The target is a bacterial MarR family transcriptional regulator.

Target sequence: MKANLDHDTLAADLALAVGTLIRRMRSAASTDTADLSLTQRSVLTRLEKEGPATAAELARAEGVKPQSMGTIVATLEQMGMIERKAHPSDGRQVVIQLTADGLVRRREAKDAKMSWLSAAMARLPLEEQKTLLAASDIIKRLAEQS

Starting minibinder sequence: SFSLLDKLVKSFYVDLMIFSAILIKKYRREVKKNPGDEEAKKKFKDFKNLVKFFFGDDDDAEELEKVLKEAE

Predicted complex (target, then binder):
Amino acid sequence: MKANLDHDTLAADLALAVGTLIRRMRSAASTDTADLSLTQRSVLTRLEKEGPATAAELARAEGVKPQSMGTIVATLEQMGMIERKAHPSDGRQVVIQLTADGLVRRREAKDAKMSWLSAAMARLPLEEQKTLLAASDIIKRLAEQS
Amino acid sequence: SFSLLDKLVKSFYVDLMIFSAILIKKYRREVKKNPGDEEAKKKFKDFKNLVKFFFGDDDDAEELEKVLKEAE
């Protein structure tokens, strides 16, 4: 890896490092939401960004069977992340929405991963912090090339 | 100082997103080259899901969403 630019080896090393770091940040972020499945998290994200939805709407959005969504909703409800309410314009329908506690816990999880990263970076020697900051300009150029 | 560190952390977080996108494209190409390699398929799927999970809750997810669509 020295000064010789073997681009395949560099890409592989970066992939391993990025994946390792992301997994560590996820593990450090929050224990109460760390074990949620991808679909469970996607449901919470949709409810946060798009508001209340029926289980049928969530099942269609996630591409899963209604029974699978029923299990997902039941688990999230048992955790206190979501609640069921009567539909605002059709009281016969039931909608699912995030609880106030669910919103707080999701924000805390987001803050925890940033807090972990900040603490980890603060422990680096100043020269390494500057190196990472300088590398950011290079990374931005890579992203902008078409 | 606190302000410099805050800028570094935010910049590095964006860097992680960008590199994740580049790596997703790399893993997708490896799977395409070797469609019978189940380990490569699992690695690609697991990494894509990790990235979507990690960044999917963030306000900046729109940029990552474009990359994930390109990886399909």

Every structure and binding outcome below was computed from models of the two proteins together, and none was measured.

## Variant 1: L4N/L8K/L23Q/F54R

L4N/L8K/L23Q/F54R was predicted to impair binding relative to the starting design. In the binder's first helix, Leu4 had grazed target Leu133, Leu8 had rested against Met121 and Leu132, and Leu23 against Ala15 and Val18. Phe54, in the second helix, had covered target Ile22 and Met25. Making all four polar probably cost hydrophobic contact, but the variant could not be placed reliably, and no single edit can be blamed.

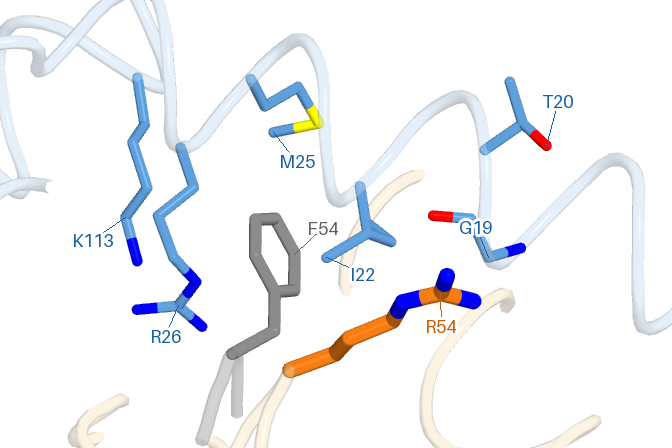
F54R near target Ile22, Met25 and Lys113, with the old side chain in gray, the new one in orange and target residues in blue. Only one of the repeated predictions is pictured each time, with dashes for its possible hydrogen bonds; the discussion ignores those that don't recur across predictions.

## Variant 2: F12Y

With F12Y alone, computed binding fell sharply. Binder Phe12, in the first helix, had sat among target Leu21, Leu117, Met121 and Leu132. Tyrosine adds only a hydroxyl, but that group needs room and a hydrogen-bond partner, which this oily pocket may not offer in the right place. No dependable pose emerged to confirm it.

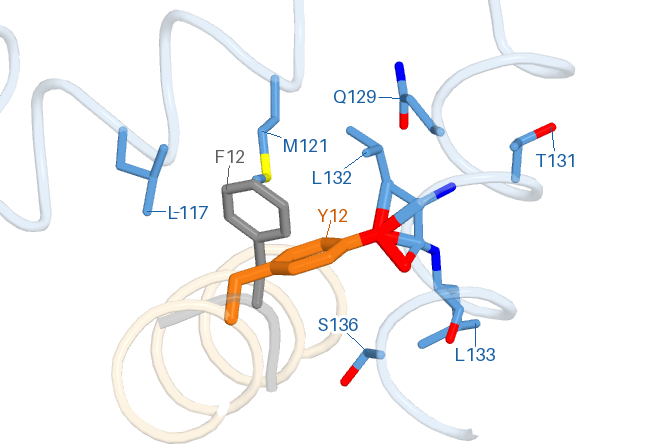
F12Y with target Leu117, Met121 and Leu132.

## Variant 3: L16A

L16A made the modelled interaction much weaker. Binder Leu16, one helical turn from Phe12, had pressed against target Leu21. The variant's position was uncertain, but alanine's lone methyl group would plausibly leave a gap in the hydrophobic seam between the proteins.

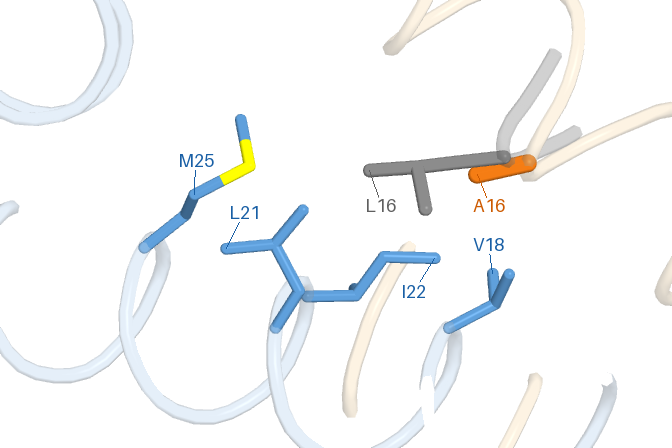
L16A beside target Val18, Leu21, Ile22 and Met25.

## Variant 4: F54W

F54W brought a predicted loss. Binder Phe54 had contacted target Ile22, Met25 and Lys113, with a backbone hydrogen bond to that lysine. Tryptophan is also aromatic, so its greater bulk is a likely problem, although the model settled on no clear arrangement.

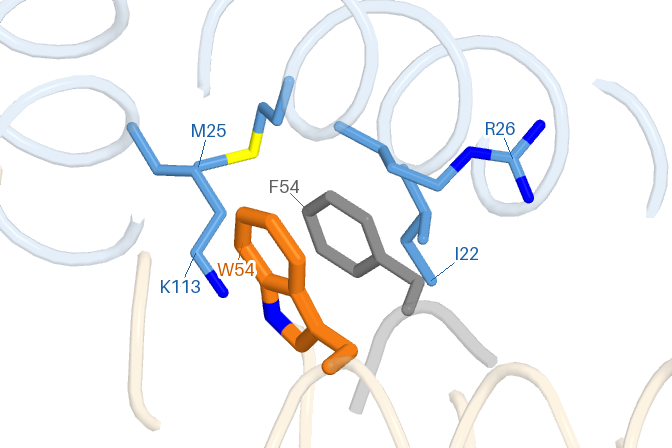
F54W among target Ile22, Met25, Arg26 and Lys113.

## Variant 5: L8S/D57W

The pair L8S/D57W was predicted to impair binding severely. Binder Leu8 had lain against target Met121, Gln129, Leu132 and Leu133, while Asp57, in the loop after the second helix, had formed a salt bridge with target Arg106. Serine offers less surface, and tryptophan replaces a charge with a bulky ring. Without a trustworthy complex, their shares of the loss remained unclear.

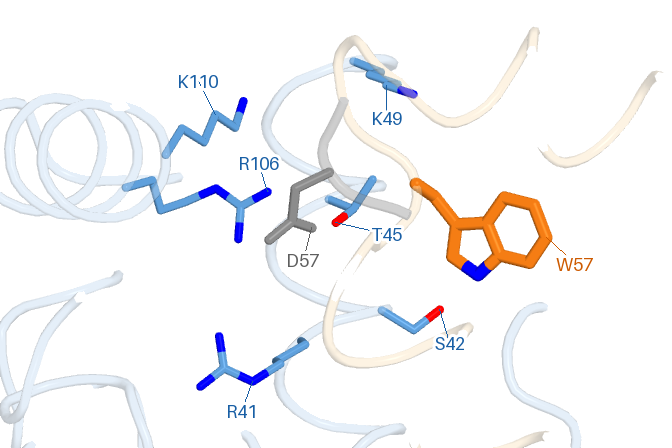
D57W near target Arg41, Thr45 and Arg106, with the variant laid onto the earlier design's pose.

## Variant 6: L50I/F55L

Computed binding dropped steeply with L50I/F55L. Both residues belong to the binder's second helix and had touched target Ile22, with Leu50 also reaching target Arg23. The replacements are still hydrophobic, which suggests that shape mattered: isoleucine branches closer to the backbone, and leucine lacks phenylalanine's broad face. The new contacts could not be established.

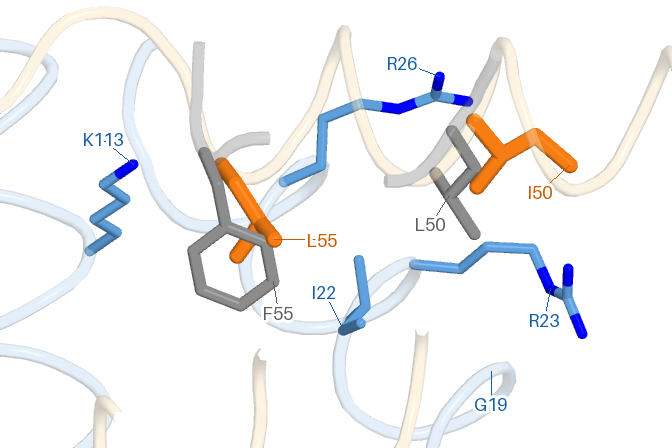
L50I/F55L superimposed on the earlier design's pose, near target Gly19, Ile22 and Arg23.

## Variant 7: V9S/F53Y/F54Y/D57L

The modelled interaction weakened with V9S/F53Y/F54Y/D57L. Binder Val9 had fitted against target Leu117, Ser118 and Met121, and binder Phe53 against Arg26, Leu38 and Arg41. The edits put hydroxyls on three nonpolar interface positions and removed the charge that paired with target Arg106. Any of these could have contributed, and the variant's placement was too doubtful to say more.

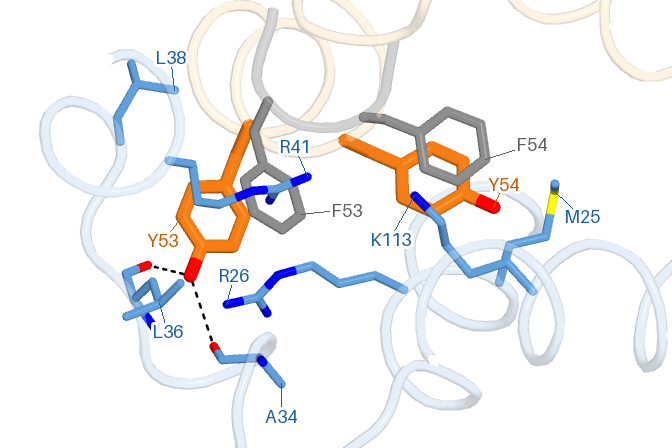
F53Y and F54Y with target Met25, Arg26, Leu38 and Arg41.

## Variant 8: L4Y/L16V/L23Y/F47M

For L4Y/L16V/L23Y/F47M, the result was a predicted loss. Binder Leu4 and Phe47 had only skimmed the target, whereas Leu16 had met target Leu21 and Leu23 had met target Ala15 and Val18. Shortening position 16 echoes L16A, and tyrosine may crowd position 23. Neither idea could be checked, as no convincing binding mode appeared.

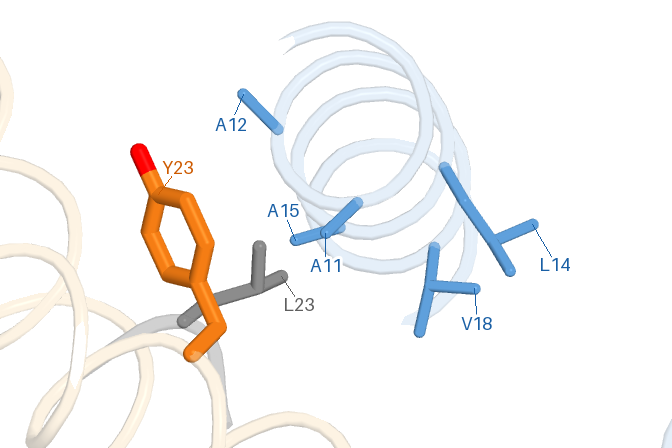
L23Y alongside target Ala11, Leu14, Ala15 and Val18.

## Variant 9: F19Y/L23H/F53W/D58S

F19Y/L23H/F53W/D58S sent computed binding far down, leaving the starting design as the running best. Binder Phe19 had nestled among target Leu14, Val18 and Ile139, with binder Leu23 alongside, and the loop's Asp58 had paired with target Lys113. Added polarity on a greasy patch, a larger ring at position 53 and a lost charge are all possible causes, but the complex was left unresolved.

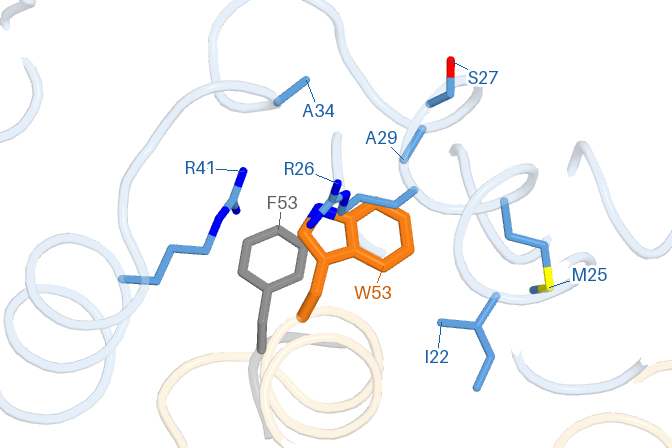
F53W overlaid on the earlier design's pose, with target Met25, Arg26 and Arg41.

## Variant 10: D15A/F53E

D15A/F53E was predicted to improve binding and became the running best. Where binder Phe53 had lain against target Arg26 and Arg41, Glu53 formed salt bridges with both, a natural match for two positive side chains.

In the first helix, binder Ala15 gave up aspartate's hydrogen bond to target Ser136 but stayed in contact with Ser136 and Ile139, perhaps sparing the cost of partly burying a charge. Binder Ser11 switched its hydrogen bond from target Ser136 to Lys140, which binder Val14 and Ile18 now also touched. The two edits came together, so the gain belongs to the pair.

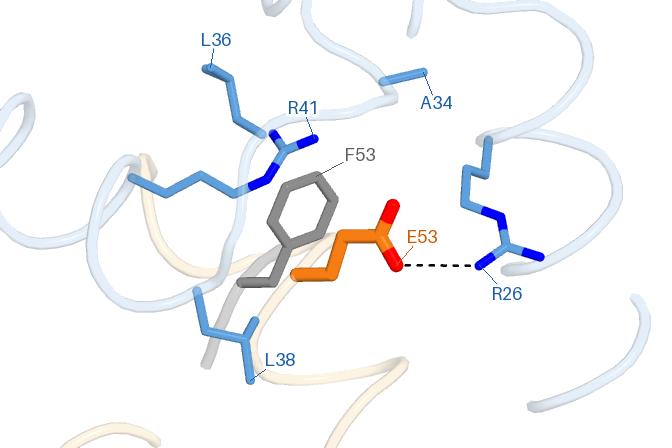
F53E with target Arg26, Leu38 and Arg41.

## Variant 11: F12S/I18V/F47Y/D59F

F12S/I18V/F47Y/D59F produced a large predicted loss against the new running best. Binder Ser12 kept target Met121 and hydrogen-bonded to Ser136, but no longer reached Leu21 or Leu117. Elsewhere on the binder, Val18 retained its predecessor's partners, Tyr47 stayed marginal, and Phe59 gained a backbone hydrogen bond to target Lys49. The vacated pocket at position 12 is the likeliest cause, though that edit was not tested alone.

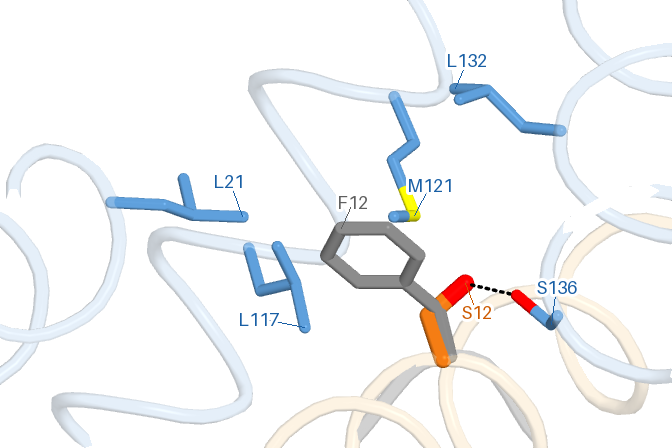
F12S amid target Leu21, Leu117, Met121 and Ser136.

## Variant 12: L8Q/A15G/L23S/D57R

L8Q/A15G/L23S/D57R left computed binding about level and was not kept. Binder Gln8 held on to target Leu133 only, while Gly15 and Ser23 made just glancing contact. Arg57 lost aspartate's salt bridge to target Arg106 but found target Glu50 and lay along Thr45 and Lys49. That new pairing may have offset thinner packing, or the surrendered contacts may have mattered little.

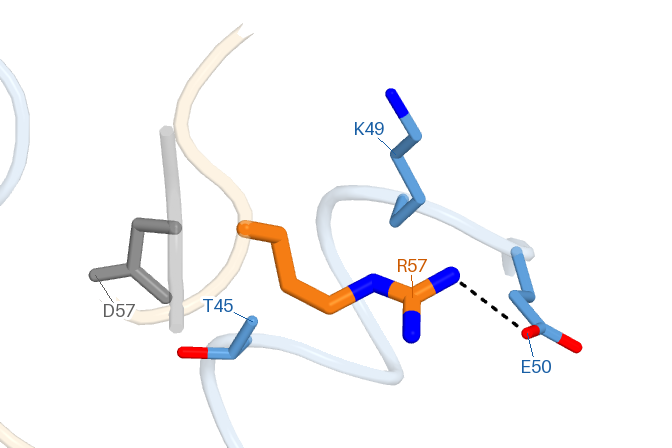
D57R near target Thr45, Lys49 and Glu50, with the old binder laid onto the new pose.

## Variant 13: V9L/F54Q

With V9L/F54Q, the modelled interaction was essentially unchanged, and the running best stood. Binder Leu9 added target Met114 to its contacts with Leu117 and Ser118. Gln54 kept target Ile22 but let go of Met25, Arg26 and Lys113. The effects may have cancelled. In this pairing, at least, position 54 did not need an aromatic ring.

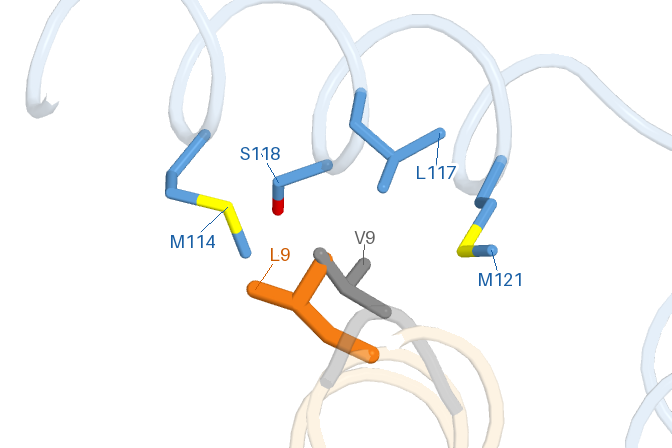
V9L beside target Met114, Leu117, Ser118 and Met121.

## Variant 14: G56L

G56L gave a predicted gain and was carried forward. Binder Gly56, at the end of the second helix, had only brushed target Thr45. Leucine reached target Arg41 and Ser42, probably filling space that glycine left empty. Even a charged residue such as arginine has a hydrocarbon stretch that a nonpolar neighbour can lean on. Farther away, binder Tyr13, Leu23 and Tyr27 picked up contacts, while binder Leu50 lost touch with target Arg26.

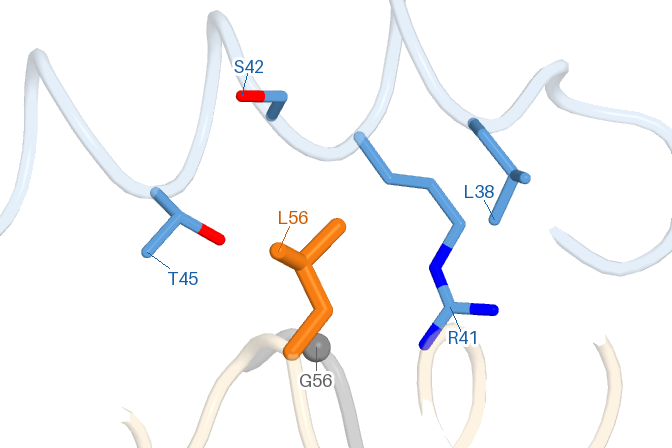
G56L with target Leu38, Arg41, Ser42 and Thr45.

## Variant 15: N34L/E70V

N34L/E70V made no appreciable difference to predicted binding and was set aside. Binder Asn34, in a loop, had scarcely reached target Ala3, and Glu70, in the third helix, had no lasting target contact. Neither replacement engaged the target steadily, so the added hydrophobic surface apparently went unused.

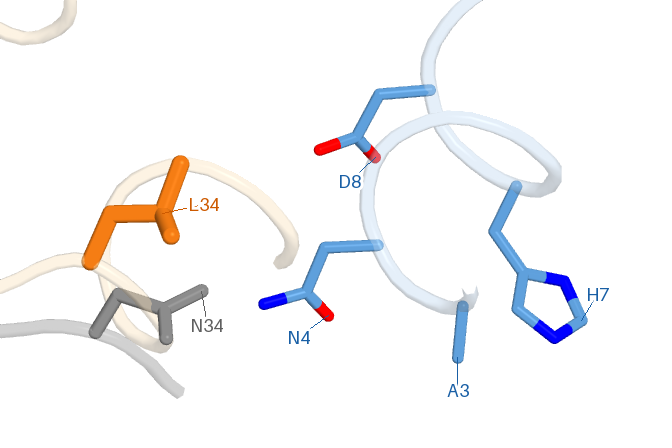
N34L and target Ala3, Asn4, His7 and Asp8.

## Variant 16: D6M/L8N/R28K/E65L

D6M/L8N/R28K/E65L strengthened the modelled interaction, and all four edits joined the running best. Binder Met6 lightly touched target Ser118, Asn8 kept only target Leu133 of leucine's partners, and Lys28 and Leu65 stayed off the interface. These local contacts do not explain the gain.

A small resettling may have helped: binder Phe12, Tyr13 and Phe55 gained contact with target Leu132, Leu117 and Ile22, respectively, although some other contacts disappeared. The result also showed that position 8 could do without a hydrophobic side chain.

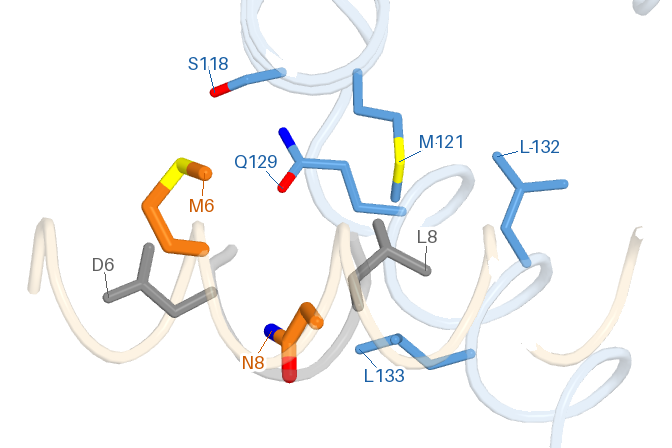
L8N and D6M near target Ser118, Met121, Leu132 and Leu133.

## Variant 17: K10M/F12Q

Computed binding went down with K10M/F12Q. Binder Met10 rested on target Met114, as lysine had. Gln12 retained target Met121 and Leu132 and made hydrogen bonds to Ser136 and the Leu132 backbone, but lost Leu21 and Leu117. As with serine at this position, new hydrogen bonds seemed a poor trade for a ring that spanned the pocket, though K10M may share the responsibility.

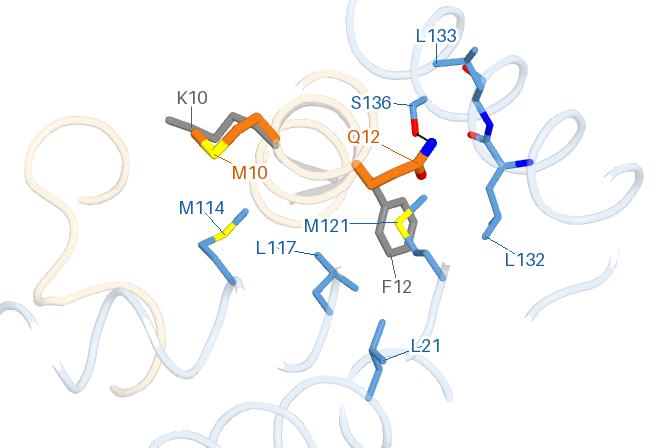
F12Q and K10M with target Leu21, Met114, Leu117, Leu132 and Ser136.

## Variant 18: K52T/D57H

K52T/D57H was predicted to impair binding. Binder Thr52 preserved lysine's contact with target Leu38. His57 still touched target Arg106, but aspartate's salt bridges to Arg41 and Arg106 were gone. A mostly neutral histidine plausibly suits this basic patch less well, and unlike the earlier arginine it found no substitute charge partner. Threonine's poorer fit to a helix could also have contributed.

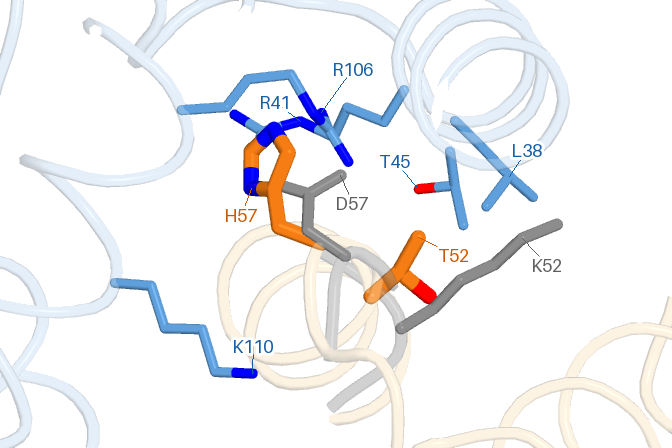
D57H and K52T beside target Leu38, Arg41 and Arg106.

## The resulting design

The best design overall was variant 16, which carried D6M/L8N/D15A/R28K/F53E/G56L/E65L. Its interface was modelled with confidence, and its predicted binding was far stronger than that of the starting design.

Final sequence: SFSLLMKNVKSFYVALMIFSAILIKKYKREVKKNPGDEEAKKKFKDFKNLVKEFFLDDDDAEELLKVLKEAE

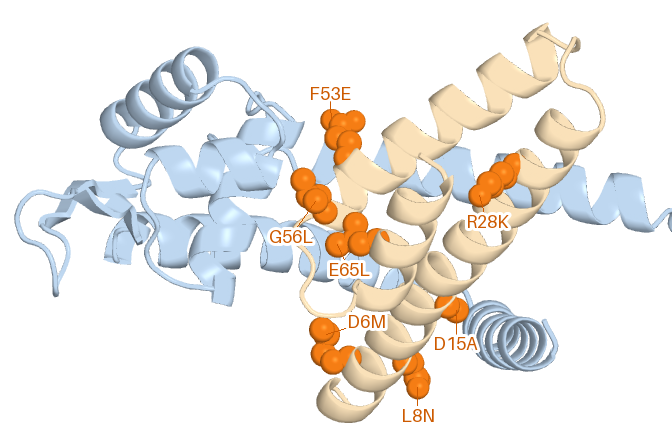
The whole final complex, with the target in pale blue, the binder in pale orange and side chains that differ from the start as orange spheres.

## What this target wants from a binder

The predictions favor a closely fitted hydrophobic face on the binder's first helix. The clearest cases are Phe12, in the pocket formed by target Leu21, Leu117, Met121 and Leu132, and Leu16 beside it. Binder Val9, Ala15 and Phe19 extend that face, though they were only edited in combinations. On the second helix, Leu50, Phe54 and Phe55 gather around target Ile22, and leucine is favored over glycine at position 56, against target Arg41 and Ser42.

Next to this nonpolar core, the models favor acidic side chains facing the target's basic ones: binder Glu53 with Arg26, Asp57 with Arg41 and Arg106, and Asp58 with Lys113. Binder position 8 can be polar, and edits at the outlying positions 34 and 70 made little difference.

The predictions argue against polar replacements at binder position 12, even tyrosine, as well as a shorter side chain at 16, a larger ring at 54, and the combination L50I/F55L. They also suggest keeping a salt bridge at position 57, since every variant with an uncharged residue there lost computed binding, albeit always alongside other edits.